A leucine on one of the target's helices lies in a greasy patch beside the start of the chain, and the starting design gathers aromatic and methionine side chains around it. The target is a bacterial hemerythrin family protein, possibly a single domain of it, and the binder is a helical minibinder of 84 residues. Every structure and every change in binding described here is a computational prediction, and none has been observed in an experiment.

Target sequence: MLNQPLIWDAKFEIGVEEIDQQHRFFLSLINRLSIELERNDNQKYLLALFSELNAYARFHFISEENIMLRAAYPNLEEHRRQHLELVEQLHAKEWKLRSRSSAEEGGHIVAFLVQWFLVHTSQEDKQFADFLLS

Starting binder sequence: QSFKEMQKIVEKKAKERGNEKIIEVALALLAVYYMKGFKEDVEEFMDQNEKALKANREEYGLEGYSLEELREIVKKLIEEAVNN

Co-folded model of the target and the binder:
């Protein structure tokens, strides 16, 4: 899938330091997953990395929701629902990865995560950042 | 040019050309291209990401397109998005 790593760029920052740091780490997990899918030589390790990414996503969502709660963000509950939907999608993709074991079959997972990351940072978190400035 | 603006261009052009079913594949690959910083041209990007294209073809049920057909449609959509 990726012959070159995905690169953190200042354009992904929303201006909340804790969230930006977590986004950087999440991107690093996507890069590691991409490397292991391309190597396709250790399915057990690949699944362990995907489990770590799932756990980190859940942690990140709780952390983000807590920041929104403290700020009294009016759209918090809708944001929580969207986060739960992604967690369910990640679980389904993990199941598919366990039952298919080729790098070719895993390539859609990386692209999905990258697209999700961009939408999450540029649309959902931007909306929250705009609220903080109002 | 933001990813959201490029996304709108892909959606518009795909619908105009009767390729609505290909939108999700094109956006997935555009997202990867965007995150890599547009270092190579689109032709080279498509060559380097053929495995991802195959996987997305299967995931979205697009085996009715040959891989070559899908590649050219996706490449053109990405080119339109990055050149506007």

That leucine is the target's L118, met by F3 from binder helix 1 and by Y34 and M35 from helix 2. Binder helix 3 lies against target G107 and H108, and its E59 pairs with target K93 and K96. Each step alters the baseline, meaning the best design so far, and is judged against it.

The first step is K36Y, in binder helix 2, where the lysine only grazes L2, N3, Q4 and L6 of the target's N-terminal loop. The replacement is predicted to diminish binding greatly. No reliable pose emerges, so there are no contacts to explain the loss, and the starting design remains the baseline.

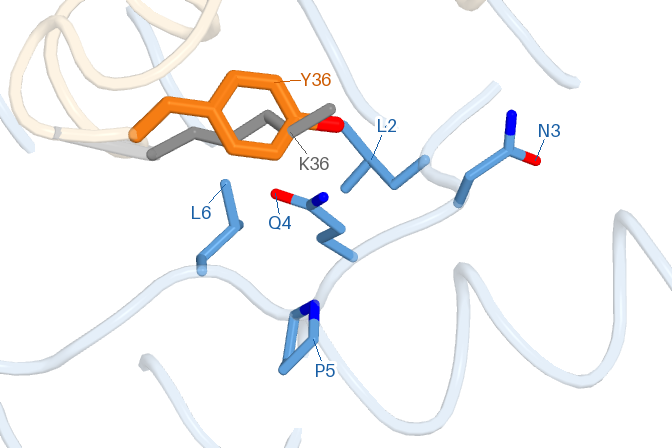
K36Y laid onto the earlier pose beside target L2 to L6, with the old side chain gray, the new one orange and target residues blue. These views use one predicted model apiece and draw its polar contacts as dashes; some don't hold up in repeat predictions, and the text doesn't count them.

Q48I changes a glutamine in binder helix 3 that brushes target N3. This is computed to be highly unfavorable, and the model cannot place the binder with confidence. Isoleucine may be a poor neighbor for the polar asparagine, as it has no side-chain group for hydrogen bonding.

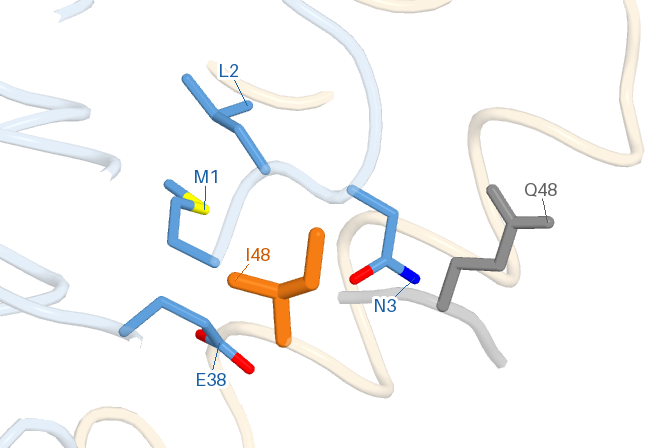
Q48I laid onto the earlier pose, near target M1, L2, N3 and E38.

A28K+K36Y combines the tyrosine with a replacement earlier in binder helix 2, where A28 rests against target A111. The pair is predicted to boost binding greatly and becomes the baseline. K28 stretches over target A111, F112 and Q115 and hydrogen-bonds to Q115. Y36 lies against target Q4 and L6 and hydrogen-bonds to the backbone of N3 and Q4, while binder K51 picks up target M1. Since the tyrosine alone fared so poorly, the lysine probably steadies a pose in which the ring can engage the loop.

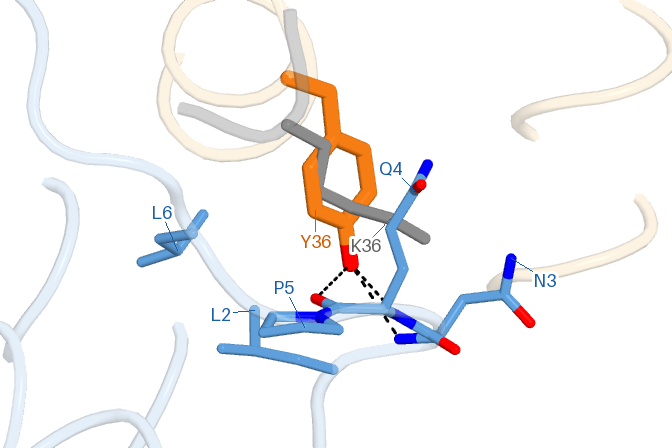
K36Y within the paired replacement, with target L2, N3, Q4, P5 and L6.

In binder helix 3, A52L enlarges an alanine that scarcely reaches target M1. The change is predicted to be advantageous and is carried forward. Leucine settles against M1, although binder V32 loses touch with target A111. The likely gain is nonpolar surface buried in a space that alanine is too short to fill.

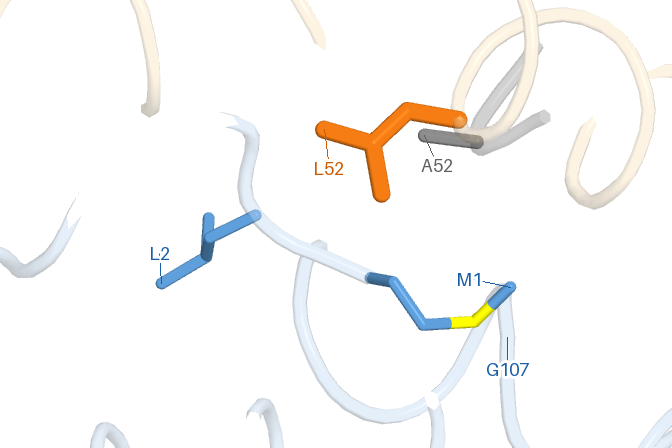
A52L with target M1, L2 and G107.

A31T+Y36M alters binder helix 2 where A31 sits against target V114 and Q115 and where Y36 holds the N-terminal loop. Together they are predicted to be severely damaging. The binder adopts a different pose, with T31 against target V119 and hydrogen-bonded to Q123, and M36 against L2 and L6 without the tyrosine's backbone bonds. Either crowding at position 31 or the missing hydroxyl could drive the shift.

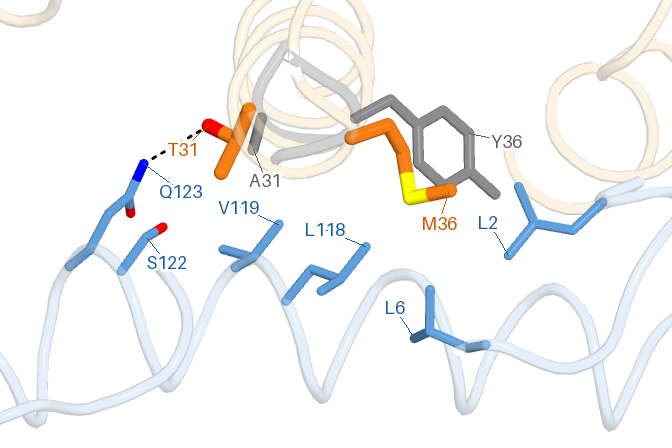
Y36M and A31T, with the old binder laid onto the new pose, among target L2, L6, L118, V119, S122 and Q123.

K28A takes away the binder lysine that spans target A111, F112 and Q115 and bonds to the last of these. Binding is predicted to diminish. The alanine makes only glancing contact with A111 and Q115, and a salt bridge gained between binder E59 and target K93 does not compensate. This isolates the lysine's contribution, which probably comes from both its long hydrocarbon stem and its polar tip.

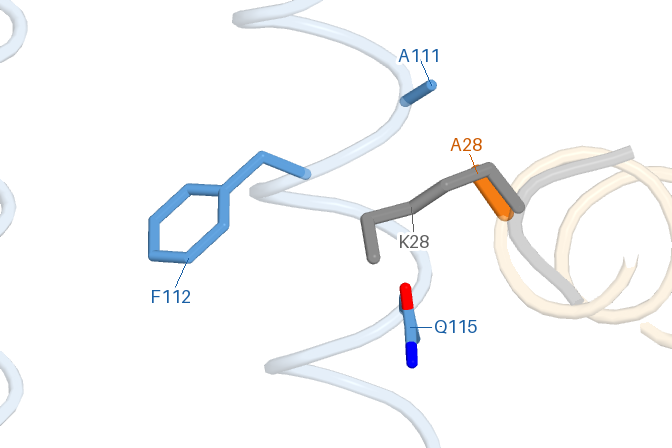
K28A with target A111, F112 and Q115.

F3N turns to binder helix 1, where the phenylalanine now covers target L118 and V119. The computed effect is strongly unfavorable, with no trustworthy pose. A small polar amide is presumably a poor cover for these aliphatic side chains.

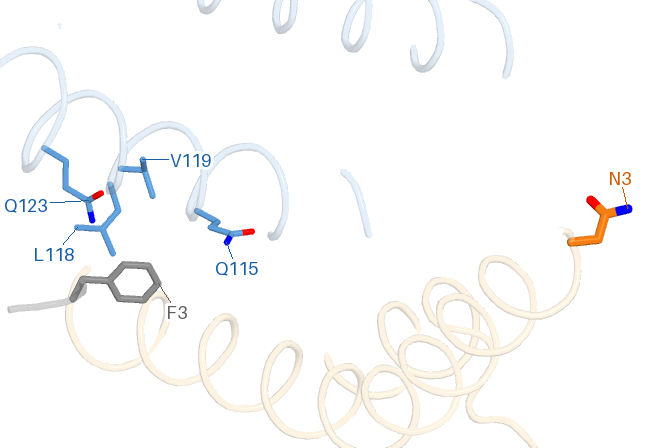
F3N laid onto the earlier pose, near target Q115, L118, V119 and Q123.

Y36W puts a larger ring in place of the binder tyrosine that touches target Q4 and L6 and bonds to the loop backbone. It is predicted to be damaging. Tryptophan retains Q4 but gives up L6 and the hydrogen bonds, even as binder L52 gains target G107 and binder E59 gains K93. In this pose the loop seems to suit tyrosine's shape and hydroxyl better than sheer aromatic area.

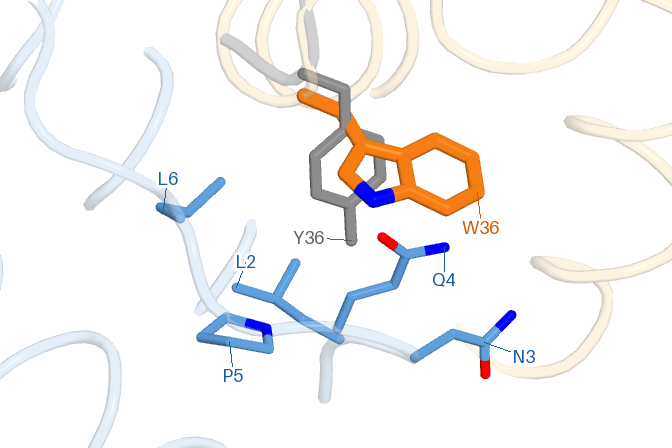
Y36W with target L2, N3, Q4, P5 and L6.

The next step, Q7H, changes a glutamine of binder helix 1 that lightly touches target V119 and Q123. It is predicted to diminish binding sharply. The histidine just grazes target Q115, while binder Y34, M35 and E59 gain contacts with target F12, L27 and K93, respectively. These contacts do not account for so large a loss.

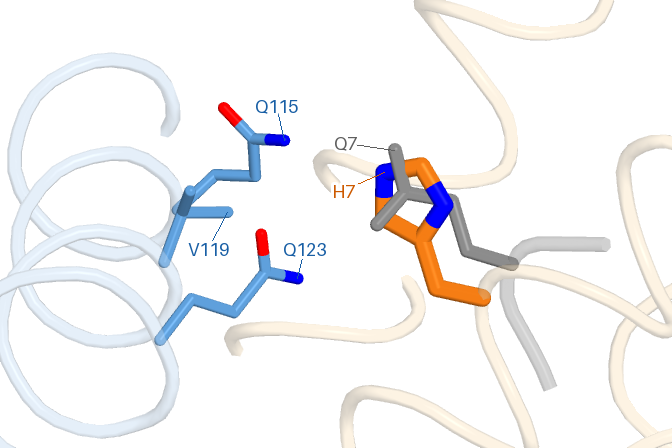
Q7H with target Q115, V119 and Q123.

N49K lengthens and charges a residue of binder helix 3 that has only marginal contact with target N3. The result is computed to be very unfavorable. The model finds no dependable placement for the binder, and the cause stays unclear.

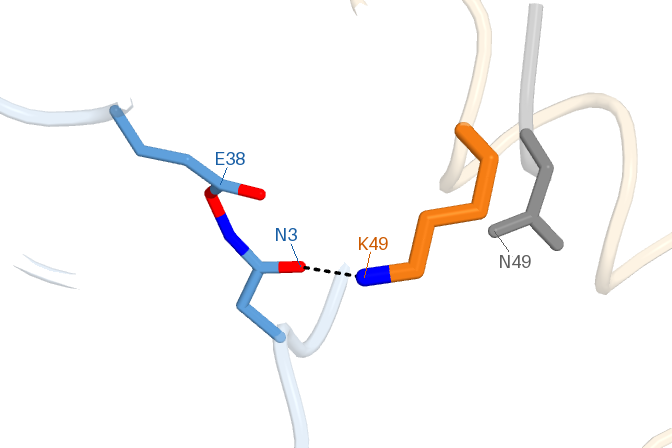
N49K with target N3 and E38.

A31E+V32I enlarges neighbors in binder helix 2, with A31 lying against target V114 and Q115, and V32 against L2 and V114. The combination is predicted to be severely damaging, and its pose is uncertain. A charged glutamate may fit badly in so close a space, but the isoleucine could share the blame.

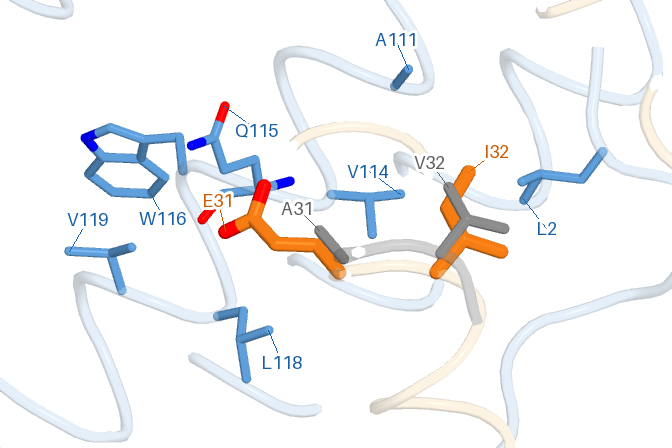
A31E and V32I laid onto the earlier pose, among target L2, A111, V114, Q115, W116, L118 and V119.

K28Q+E59Y replaces the binder lysine lying across target A111, F112 and Q115, along with the helix 3 glutamate that touches and hydrogen-bonds to target H108. This step is predicted to diminish binding. Q28 keeps A111 and Q115 but loses F112 and the hydrogen bond, and Y59 leans on H108 without bonding to it. Binder L52 gains target G107 as binder A55 loses H108. Both replacements shed a polar interaction, so either may be responsible.

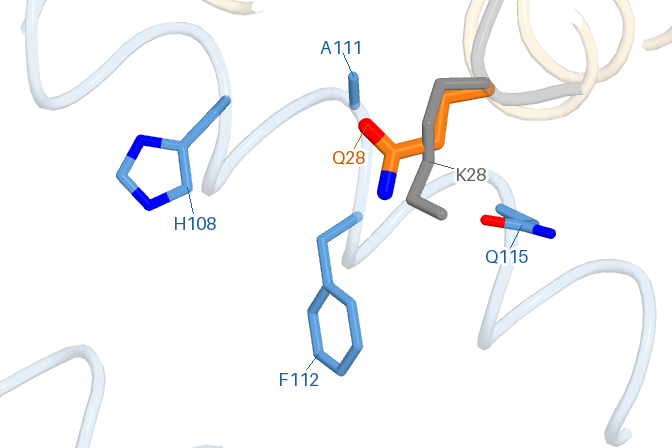
K28Q with target H108, A111, F112 and Q115.

In K4L+Y36T, the outgoing residues are a lysine of binder helix 1 resting on target Q123 and the tyrosine bonded to the target's N-terminal loop. The pair is computed to be unfavorable. L4 spreads over target V119, S122 and Q123, whereas T36 touches only Q4. Binder Q7, V32 and M35 also gain contacts with target Q115, A111 and L27, respectively. Losing the tyrosine's bonds plausibly outweighs all this, though the leucine's own effect is unknown.

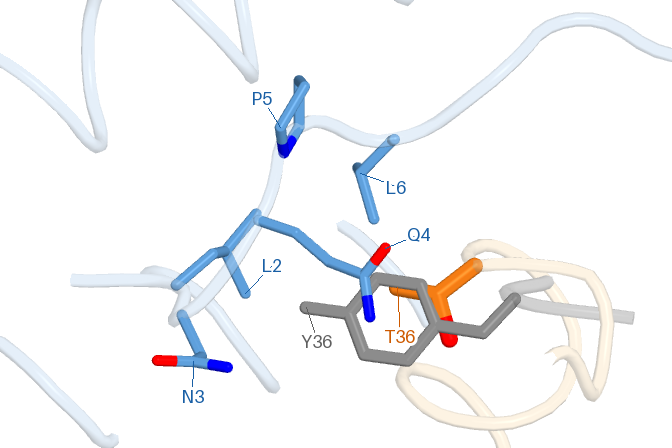
Y36T with target L2, N3, Q4, P5 and L6.

L52F swaps the binder leucine against target M1 for an aromatic ring. A large drop in binding is predicted, and no convincing pose is found. Given that leucine improves on alanine here, the space may accept a medium-sized aliphatic chain but not a broad, rigid ring.

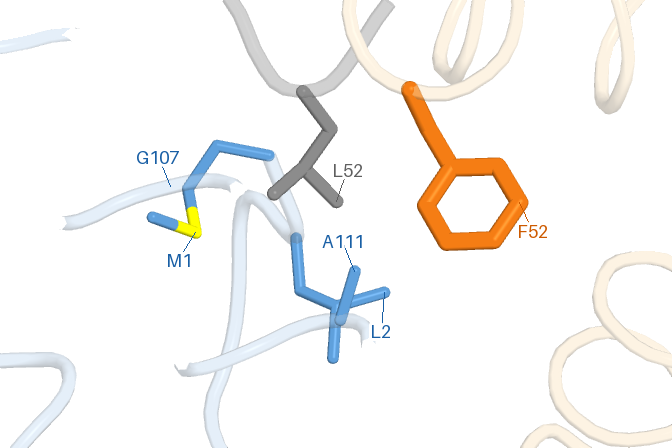
L52F with target M1, L2, G107 and A111.

Q48N+N56M acts on binder helix 3, where Q48 now hydrogen-bonds to target N3 and N56 skims H108 and A111. The pair is predicted to be tolerated, with binding about the same, and the baseline stays as it is. The shorter N48 loses the bond, while M56 makes fuller contact with H108 and A111. Binder L52 gains target G107, and binder M35 loses V114. Gains and losses may cancel, or each may be small.

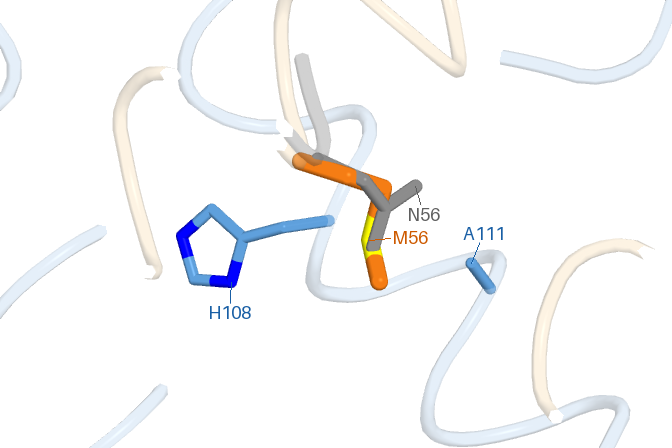
N56M with target H108 and A111.

F3L trades the binder ring over target L118 and V119 for a smaller nonpolar side chain. The replacement is predicted to be highly damaging. Leucine holds L118 but not V119, and a new hydrogen bond from binder Q7 to target Q123 does not rescue it. Alongside the asparagine result, this suggests that the position needs a ring's breadth as well as nonpolar character.

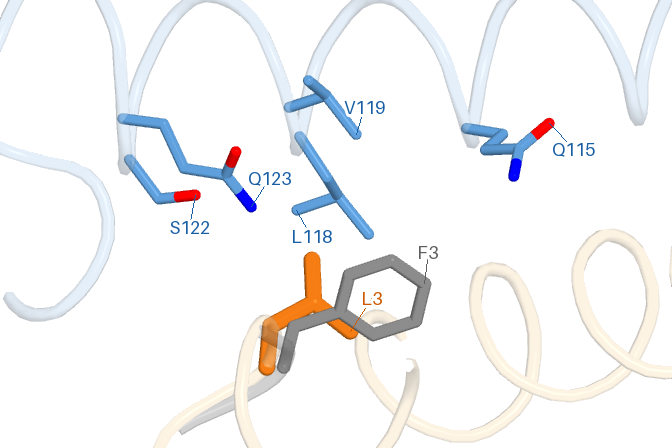
F3L with target Q115, L118, V119, S122 and Q123.

F3Y adds a hydroxyl to that same binder ring over target L118 and V119. It is predicted to boost binding, and the variant becomes the baseline. Tyrosine preserves both contacts and also touches and hydrogen-bonds to target Q115. Elsewhere, binder Y36 gains a further bond to target N3 and binder E59 pairs with K93, while binder A55 loses H108. The benefit probably comes from keeping the aromatic cover while reaching a polar partner at its edge.

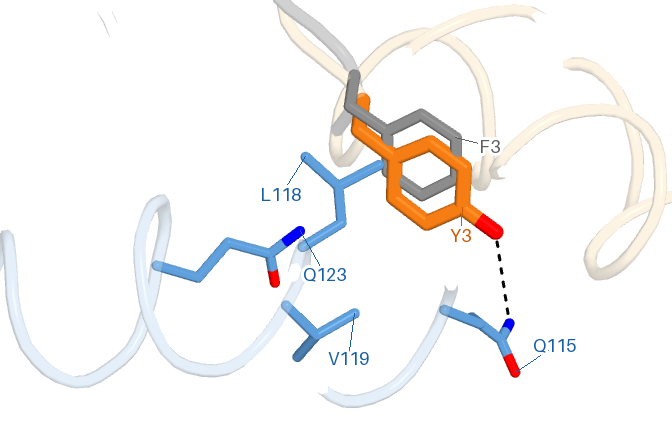
F3Y with target Q115, L118, V119 and Q123.

K28T puts a short, branched residue in place of the binder lysine that covers target A111 and F112 and bonds to Q115. This is computed to be unfavorable. Threonine reaches only A111. Binder Y3 loses its packing against target Q115 and binder L52 loses A111, although binder Y34 gains a backbone hydrogen bond with target K11. Like alanine and glutamine, threonine seems to lack the reach to engage F112 and bond to Q115.

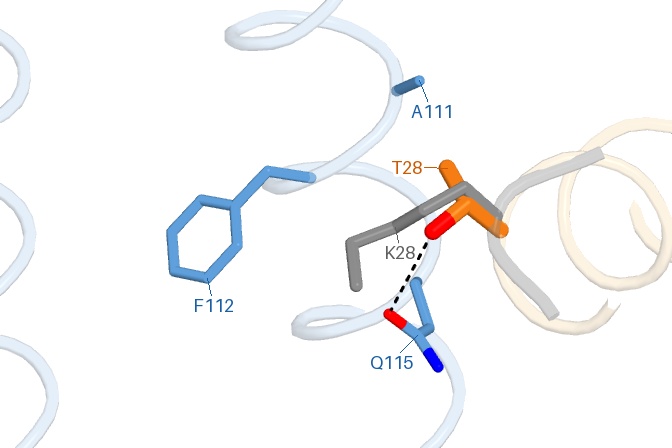
K28T with target A111, F112 and Q115.

E59V replaces the binder glutamate that now forms salt bridges with target K93 and K96 and hydrogen-bonds to H108. The change is predicted to diminish binding severely and leaves the pose unresolved. Valine offers neither charge nor a side-chain hydrogen-bond partner, which likely leaves this basic patch unmatched.

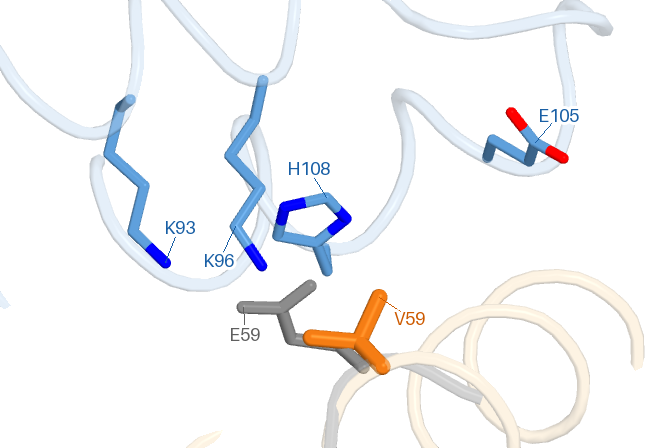
E59V laid onto the earlier pose, near target K93, K96, E105 and H108.

The best design overall carries F3Y+A28K+K36Y+A52L. It is predicted to bind far better than the starting design, and its interface is modelled with confidence.

Final binder sequence: QSYKEMQKIVEKKAKERGNEKIIEVALKLLAVYYMYGFKEDVEEFMDQNEKLLKANREEYGLEGYSLEELREIVKKLIEEAVNN

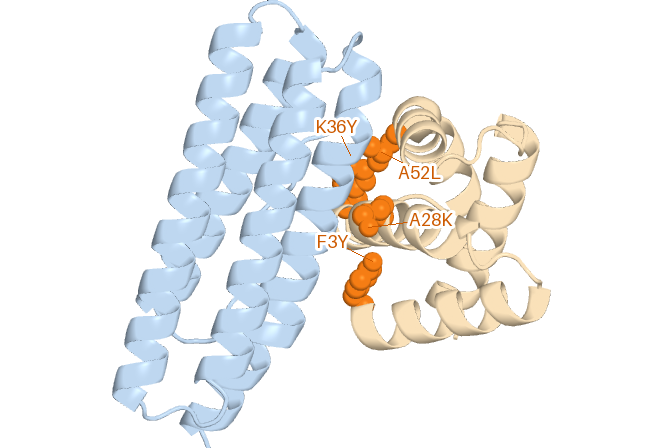
The whole final complex, with the target pale blue, the binder pale orange and the side chains that differ from the start as orange spheres.

For this target, the predictions favor nonpolar cover on the helix running from A111 to V119, edged with hydrogen bonds. Binder position 3 does best with an aromatic ring over target L118 and V119, preferably tyrosine, which also bonds to Q115. Position 28 favors a long lysine that crosses target A111 and F112 to bond to the same glutamine. With that lysine present, position 36 favors tyrosine against the backbone of the target's N-terminal loop. Binder Y34 and M35 complete the cover on target L118, with M35 also reaching F12, V114 and F117, though neither is varied in these steps.

On binder helix 3, the predictions favor leucine at 52, which ends up against target G107 and A111, and glutamate at 59, facing K93, K96 and H108. Binder E58 sits near the like charge of target E105, a possible weakness that remains untested.

The computed results argue against small or nonaromatic residues at binder position 3, shorter ones at 28, tryptophan at 36, phenylalanine at 52 and valine at 59. Enlarging A31 also looks risky, although it is only tried together with other replacements. Light contact is no sign that a position is free to change, since Q7H, Q48I and N49K each carry a large predicted cost.